The target was the serine/threonine-protein kinase mug51 from Schizosaccharomyces pombe. Its binding site combined helices and loops, presenting both hydrophobic and charged side chains to the binder, a nanobody.

Target sequence: MPALLKINKKKNGQTKIDRLFSKRRKTSLAIEKNHSKASMCTGQSPLNIISYNVPPLIVLRNKTIRNSIEVLVEEMFRDIQMRQQTNVLVAQCPRMIVETQLIGLFQSNYTSVAEELEQSIRTGDIRRLYLNRSDKFCGESCLILRPEFDKLFTYYLCKFKDQEHIYTLIFKLHKLLIENPLPSYTSEELKFNWEERRLLISMGFLILAGTDSYGISLPNLGIFTHILRNSRNDLSNYLKKRPYREVIESSLYNRNVSVACKKKNEAFFGWKFRLCDAIGAGLVDSFMTTCGRAFRLTKKGLEMKF

Starting nanobody sequence: EVQLVESGGGLVQPGGSLTLSCAASGFEFRYYMMAWYRQAPGKKRELVAGITYEGDTVYMDSVKGRFTISRDNAKNSVYLQMNSLRAEDTAVYYCATELLHFRNVWYEGYFDLWGQGTLVTVSS

The two are predicted to dock like this:
Amino acid sequence: MPALLKINKKKNGQTKIDRLFSKRRKTSLAIEKNHSKASMCTGQSPLNIISYNVPPLIVLRNKTIRNSIEVLVEEMFRDIQMRQQTNVLVAQCPRMIVETQLIGLFQSNYTSVAEELEQSIRTGDIRRLYLNRSDKFCGESCLILRPEFDKLFTYYLCKFKDQEHIYTLIFKLHKLLIENPLPSYTSEELKFNWEERRLLISMGFLILAGTDSYGISLPNLGIFTHILRNSRNDLSNYLKKRPYREVIESSLYNRNVSVACKKKNEAFFGWKFRLCDAIGAGLVDSFMTTCGRAFRLTKKGLEMKF
Amino acid sequence: EVQLVESGGGLVQPGGSLTLSCAASGFEFRYYMMAWYRQAPGKKRELVAGITYEGDTVYMDSVKGRFTISRDNAKNSVYLQMNSLRAEDTAVYYCATELLHFRNVWYEGYFDLWGQGTLVTVSS
Repeated sequence: MPALLKINKKKNGQTKIDRLFSKRRKTSLAIEKNHSKASMCTGQSPLNIISYNVPPLIVLRNKTIRNSIEVLVEEMFRDIQMRQQTNVLVAQCPRMIVETQLIGLFQSNYTSVAEELEQSIRTGDIRRLYLNRSDKFCGESCLILRPEFDKLFTYYLCKFKDQEHIYTLIFKLHKLLIENPLPSYTSEELKFNWEERRLLISMGFLILAGTDSYGISLPNLGIFTHILRNSRNDLSNYLKKRPYREVIESSLYNRNVSVACKKKNEAFFGWKFRLCDAIGAGLVDSFMTTCGRAFRLTKKGLEMKF
Repeated sequence: EVQLVESGGGLVQPGGSLTLSCAASGFEFRYYMMAWYRQAPGKKRELVAGITYEGDTVYMDSVKGRFTISRDNAKNSVYLQMNSLRAEDTAVYYCATELLHFRNVWYEGYFDLWGQGTLVTVSS
């Protein structure tokens, strides 16, 4: 099915069929930036030649966190569409962001945003979803808006419509999550017996994130785990081989435009979004040089095995 | 023709070894997780081992250290090396995958492509 619809032959509209709730799909061109001018750090190198800072953050600053996430998701997936090497990943990818991308985007301003985010989670406008890897919580989370969250539950209800026990379980879970939205749940708050909780965990809807602390997940989040793993490993392996484990930002962009990079992680997420994640996850430190913004692999980034 | 074909089952003595193979065709094998399930007579089918498209593995507790799952994307094949076999390992072994979604979750109900199975008998 994705092979028919996801053909990376510039097919329009065929890659996503969301006619039930798809009102306005914004498909826009990723802005290709020319970053090849940055070269040697000499004190004469142009700092900020690559729009080092501010326009995405300024745009986000004047909106609610919910609207900011919506814009970020739209920009990120527009960028993915323009870079996509295979449509199967795009067609199957839920529209959401990794929480570390948000942390890395706001950096020192994140404290002022975090309170609003938690409030939006408690109203149910935004859901925090926990990433799983082979039945284990991988330590990362994603943020999804309510409409996309409900759409994914509707898919699973339809998938299991002829299996009454499973259907009822998923239906009860979705209803609970809508009526009592929380960042995480205790066993008492979930109101499911142990067997039901075990089944929901095995199906990928719940994840045990701590002592009597259940996070919410979805069975199809494996694509985000894959993307994140590839993105972080690529950056870490690249930086490990460089002197002082450092790189100037413009050099990363030059690497990204290489013809030989057809299946690199940047083919899914653009470098801006990858760097946001890496900063937010503590894998790199950023600092300014006379040659522009630079990144250095942290101890955590050096030792990462995702 | 989209299919999975298991081979390598047979009769083996307790403590023996056996290698199961599963050949895949008709889809882009490298992008899909693969699993081995087994079913003994009168019992529920259970996950034995799984391997993601990235090579991460999972094993049921009773086979850890004895069984090894591996994949060869060049040959579109997944393997199950079974060592130190016991009578309770006697079952029909099935190779399985899911074609529509990119998951790292091993719930049996998500798998939509199954092989016909290969019988492993461990006689004591």

Residues are numbered sequentially along each chain, without an antibody numbering scheme. All structures and outcomes came from computational prediction, and none was measured in an experiment. Each design was made from the current lead, initially the starting nanobody, and compared with it.

## Design 1: R103M/Y110I

Both mutations lay in CDR3. Arg103 had hydrogen-bonded to target Tyr156 and rested against Pro219. Binder Tyr110 had contacted target Tyr156, Lys159, Phe160, Met203 and Pro219, with a hydrogen bond to the Met203 backbone.

The design was predicted to bind far worse, and it had no reliable pose. Losing hydrogen bonds and a broad aromatic surface may have been costly, but the two effects could not be separated.

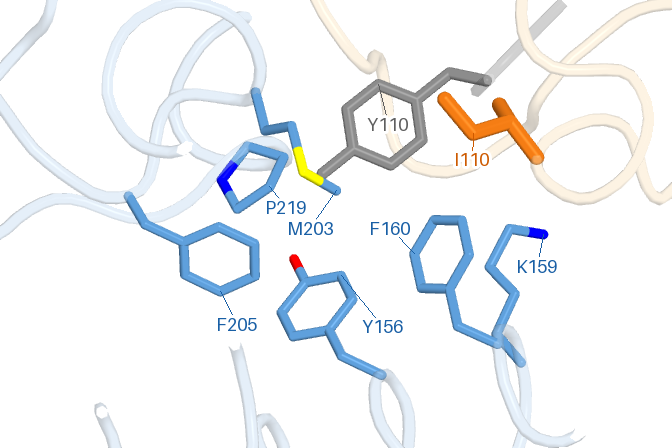
Y110I, with the old side chain in gray, the new one in orange, and target residues including Tyr156, Phe160 and Met203 in blue. Each close-up shows one of several predicted models, with close polar atoms joined by dashes; only those that persist from model to model count as bonds in the text.

## Design 2: F102W

Phe102 in CDR3 had nestled against target Leu89, Ile223 and His226, while its backbone hydrogen-bonded to Gln92.

With tryptophan there, the nanobody ranked far lower and could not be placed with confidence. The larger double ring probably did not fit among these helical residues.

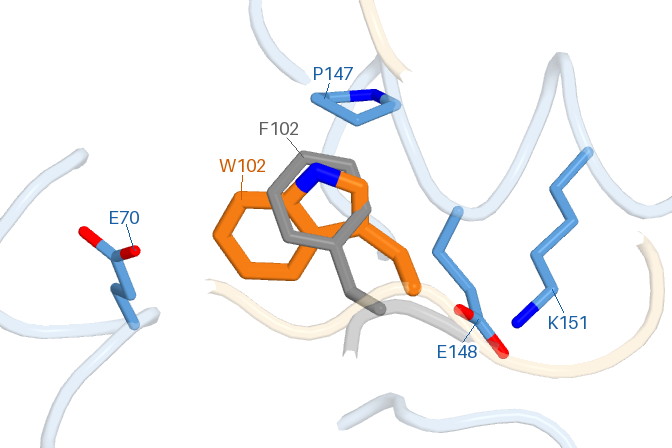
F102W, with the old binder overlaid on the new pose near target Glu70, Pro147, Glu148 and Lys151.

## Design 3: L100H/R103T

In CDR3, the Leu100 backbone had hydrogen-bonded to target Gln92, and binder Arg103 had reached target Tyr156 and Pro219.

This pair was predicted to bind better and became the current lead. His100 only grazed Gln92, Thr103 lay against Pro219, and binder Phe102 lost its packing with target His226. These contacts did not explain the gain, and neither mutation was tested alone.

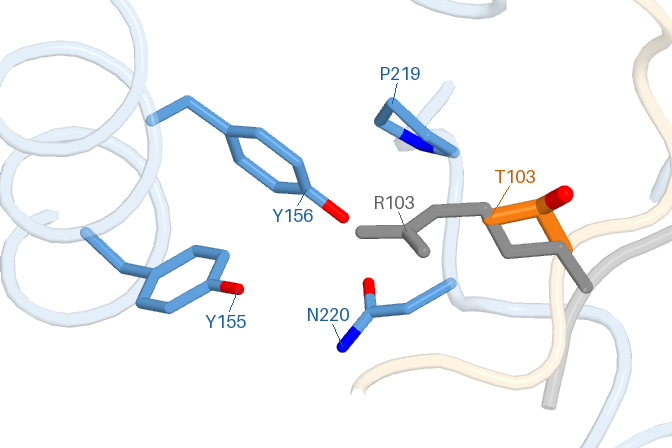
R103T beside target Tyr155, Tyr156, Pro219 and Asn220.

## Design 4: E54R/T103R

Glu54 in CDR2 had formed a salt bridge with target Arg229, and Thr103 in CDR3 had touched target Pro219.

By the model, the design was much less likely to bind, and no dependable pose emerged. A positive charge facing Arg229 would plausibly be repelled, although restoring Arg103 may also have contributed.

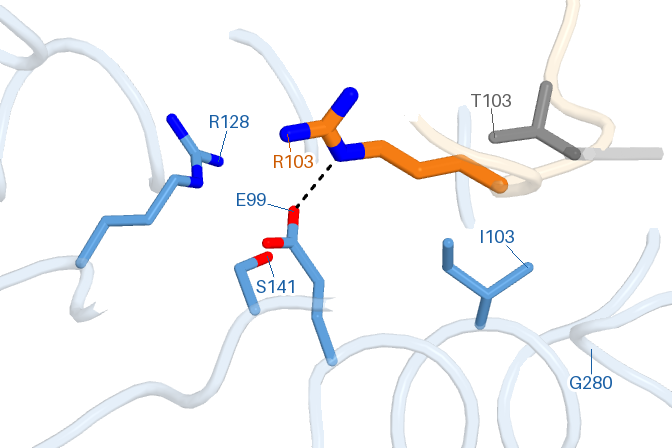
T103R, with the old binder overlaid on the new pose near target Glu99, Ile103 and Arg128.

## Design 5: T103R/W106D

Binder Thr103 had rested on target Pro219, whereas Trp106, also in CDR3, had only brushed target Ser134 and Asp135.

The mutations were expected to reduce affinity sharply, and the binding geometry was uncertain. Trp106 may have supported the shape of CDR3 despite its sparse contacts, but its role was not isolated.

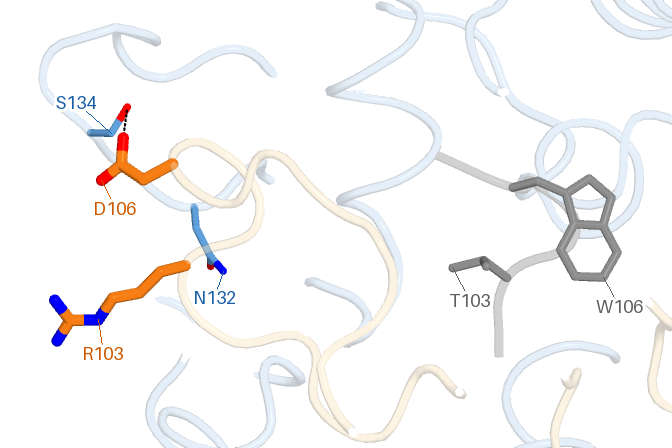
T103R/W106D, with the old binder overlaid on the new pose near target Asn132 and Ser134.

## Design 6: G109F

Gly109 in CDR3 had made only glancing contact with target Lys159.

The phenylalanine variant ranked far lower, with no trustworthy placement. Glycine takes little room and allows unusual backbone angles, and the loop may have needed either property.

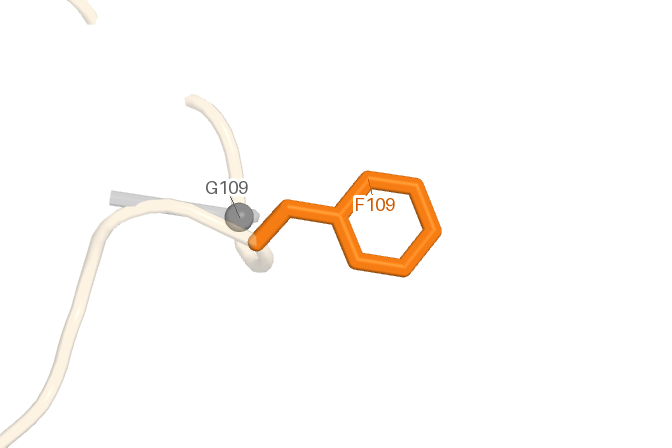
G109F, with the old binder overlaid on the new pose and no target residue near enough to draw.

## Design 7: T103R/V105R

In CDR3, Thr103 and Val105 had covered target Pro219 and Met203, respectively.

With two arginines, the design was predicted to bind much worse. Its pose was unresolved, but long, charged side chains probably suited this nonpolar patch poorly. Every return to Arg103 came with another mutation, so its own cost remained unknown.

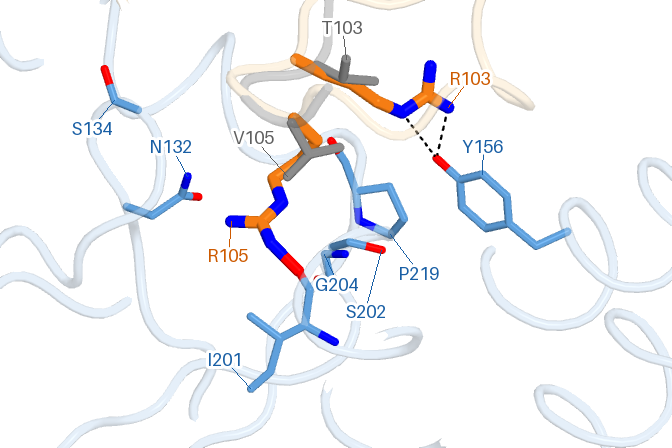
T103R/V105R amid target residues including Tyr156, Ser202, Gly204 and Pro219.

## Design 8: E98D/Y110M

Glu98 in CDR3 had made no consistent target contact. Binder Tyr110 had lain against target Lys159, Phe160, Met203 and Pro219 and hydrogen-bonded to the Met203 backbone.

The pair was expected to enhance affinity and was carried forward. Asp98 still lacked a steady partner. Met110 packed against target Tyr156, Phe160, Met203 and Pro219, and its backbone hydrogen-bonded to Lys159. Binder Thr103 traded its packing on Pro219 for a hydrogen bond to that residue's backbone. Binder Asn104 gained a backbone-to-backbone hydrogen bond with Pro219 and contact with target Gly222.

Flexible methionine may have fitted the hydrophobic patch better than tyrosine or the branched isoleucine of design 1, though neither replacement was tested alone.

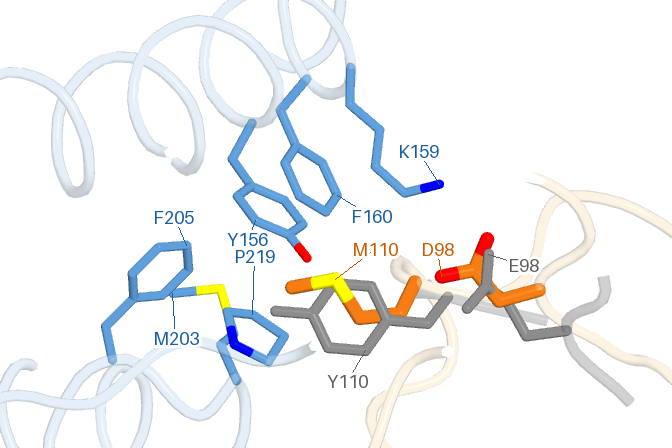
E98D/Y110M with target residues including Tyr156, Lys159, Phe160 and Met203.

## Design 9: H101N

His101 in CDR3 had leaned against target Tyr155 and Asn220.

Asparagine made the nanobody far less likely to bind, by the model, and left its position in doubt. The small polar amide may have been a poor substitute for the ring's packing.

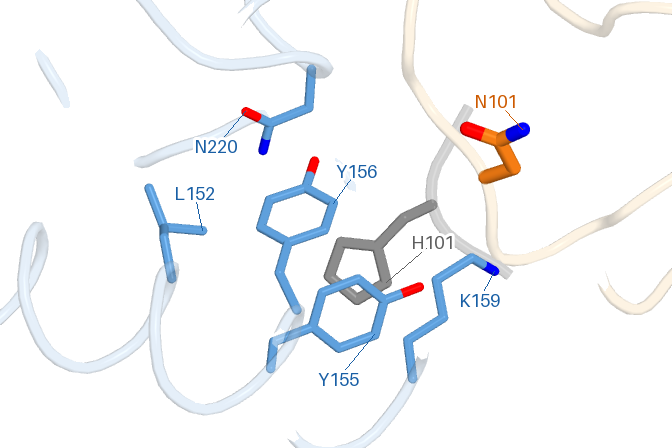
H101N near target Leu152, Tyr155, Tyr156, Lys159 and Asn220.

## Design 10: H101S

Serine replaced the same histidine, removing the ring that had touched target Tyr155 and Asn220.

This design ranked far below the current lead and gave no reliable complex. Like asparagine, serine perhaps gave up packing without offering anything in return.

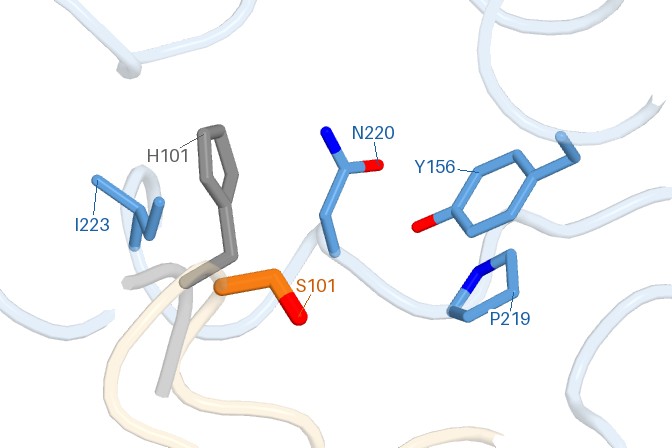
H101S, with the old binder overlaid on the new pose near target Tyr156, Pro219, Asn220 and Ile223.

## Design 11: Y107V

Tyr107 in CDR3 had spanned a hydrophobic cluster formed by target Phe160, Leu199 and Met203.

Valine was expected to reduce affinity greatly. No convincing pose was found, but this short side chain probably could not cover the cluster as the ring had.

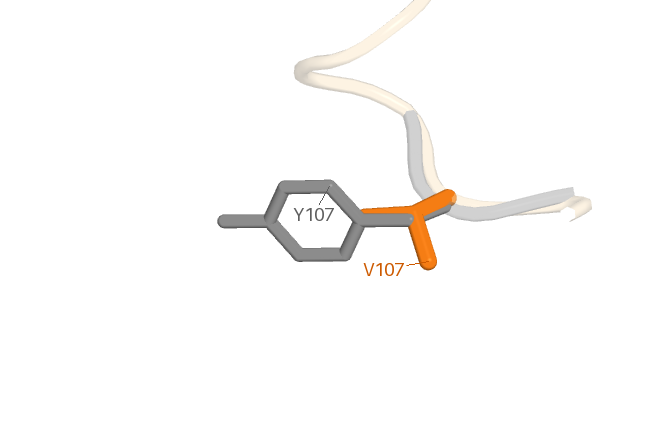
Y107V, with the old binder overlaid on the new pose and no target residue within drawing range.

## Design 12: H101G

This mutation removed the entire side chain of binder His101, which had contacted target Tyr155 and Asn220.

The design was predicted to bind far better and became the current lead. The Gly101 backbone hydrogen-bonded to Tyr155, while binder Thr103 lost its hydrogen bond to target Pro219. Small size alone seemed an unlikely explanation, given the asparagine and serine results. Glycine may instead have allowed a backbone shape or close approach that side chains hindered.

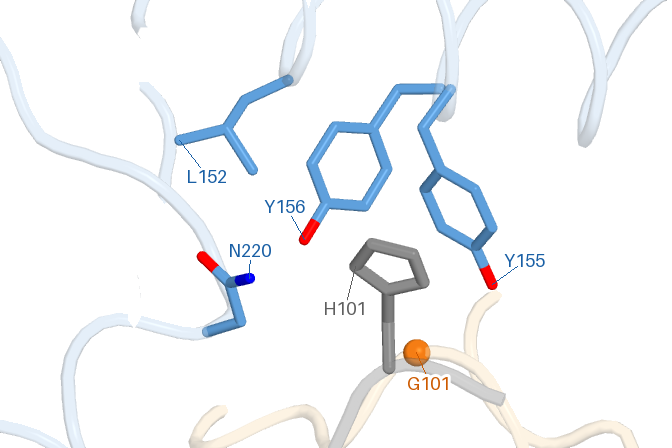
H101G beside target Leu152, Tyr155, Tyr156 and Asn220.

## Design 13: Y107L

Leucine replaced binder Tyr107, whose ring still lay across target Phe160, Leu199 and Met203.

The variant ranked much lower and could not be positioned reliably. Together with the valine result, this suggested that hydrophobicity was insufficient without tyrosine's reach or flat face.

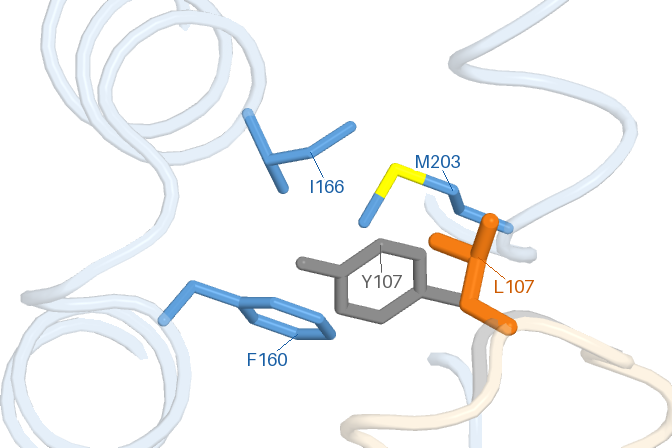
Y107L, with the old binder overlaid on the new pose near target Phe160, Ile166 and Met203.

## Design 14: T97E/G109Y

Thr97, at the base of CDR3, had lacked a steady target partner, and binder Gly109 had skimmed target Lys159 and Phe160.

The design was predicted to bind far worse, and its pose was uncertain. As in design 6, a ring at position 109 may have distorted the loop, though the new charge at 97 could also have mattered.

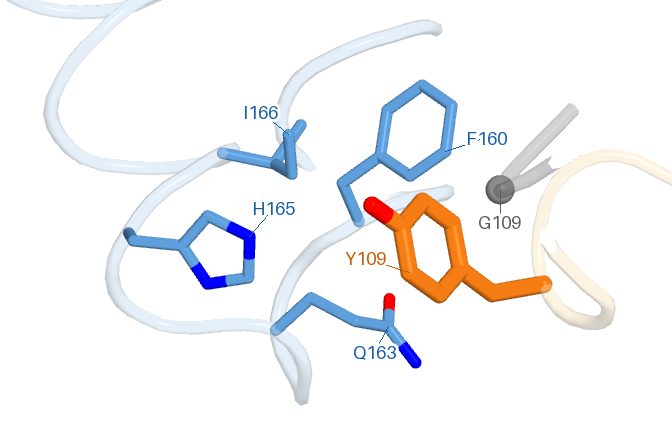
G109Y near target Phe160, Gln163, His165 and Ile166.

## What the predictions favored

Design 12 was the best overall. It carried E98D/L100H/H101G/R103T/Y110M, ranked far higher than the start and had a confidently predicted interface.

Final sequence: EVQLVESGGGLVQPGGSLTLSCAASGFEFRYYMMAWYRQAPGKKRELVAGITYEGDTVYMDSVKGRFTISRDNAKNSVYLQMNSLRAEDTAVYYCATDLHGFTNVWYEGMFDLWGQGTLVTVSS

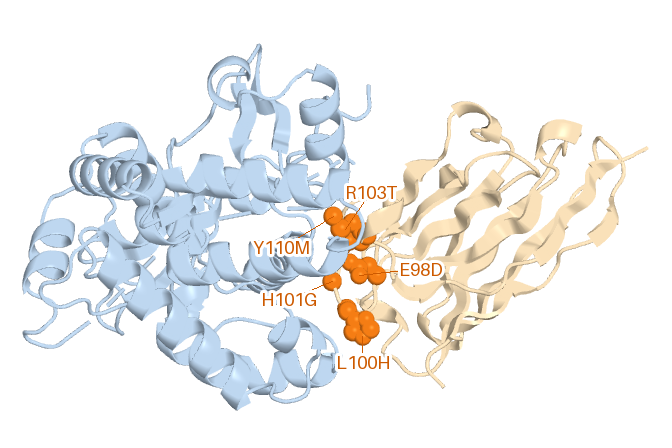
The whole final complex, with the target in pale blue, the binder in pale orange and side chains that differ from the start as orange spheres.

The predictions favored a hydrophobic CDR3 face. Binder Phe102 met target Leu89, Gln92 and Ile223, while binder Val105, Tyr107 and Met110 covered the patch around target Phe160, Met203 and Pro219. Gly101 and Asn104 added backbone hydrogen bonds, and glycine at 101 was the only improvement isolated to one mutation.

Around this core, acidic side chains matched basic ones. In the final model, binder Glu54 paired with target Arg133 and Arg229, binder Asp56 with Arg133, and binder Asp98 with target Lys159. Binder Tyr31 and Tyr53 contributed further packing and hydrogen bonds.

The predictions disfavored tryptophan at 102, valine or leucine at 107, asparagine or serine at 101, and an aromatic ring at 109. Less certainly, because the mutations came in pairs, they also argued against arginine at 54, 103 or 105 and aspartate at 106.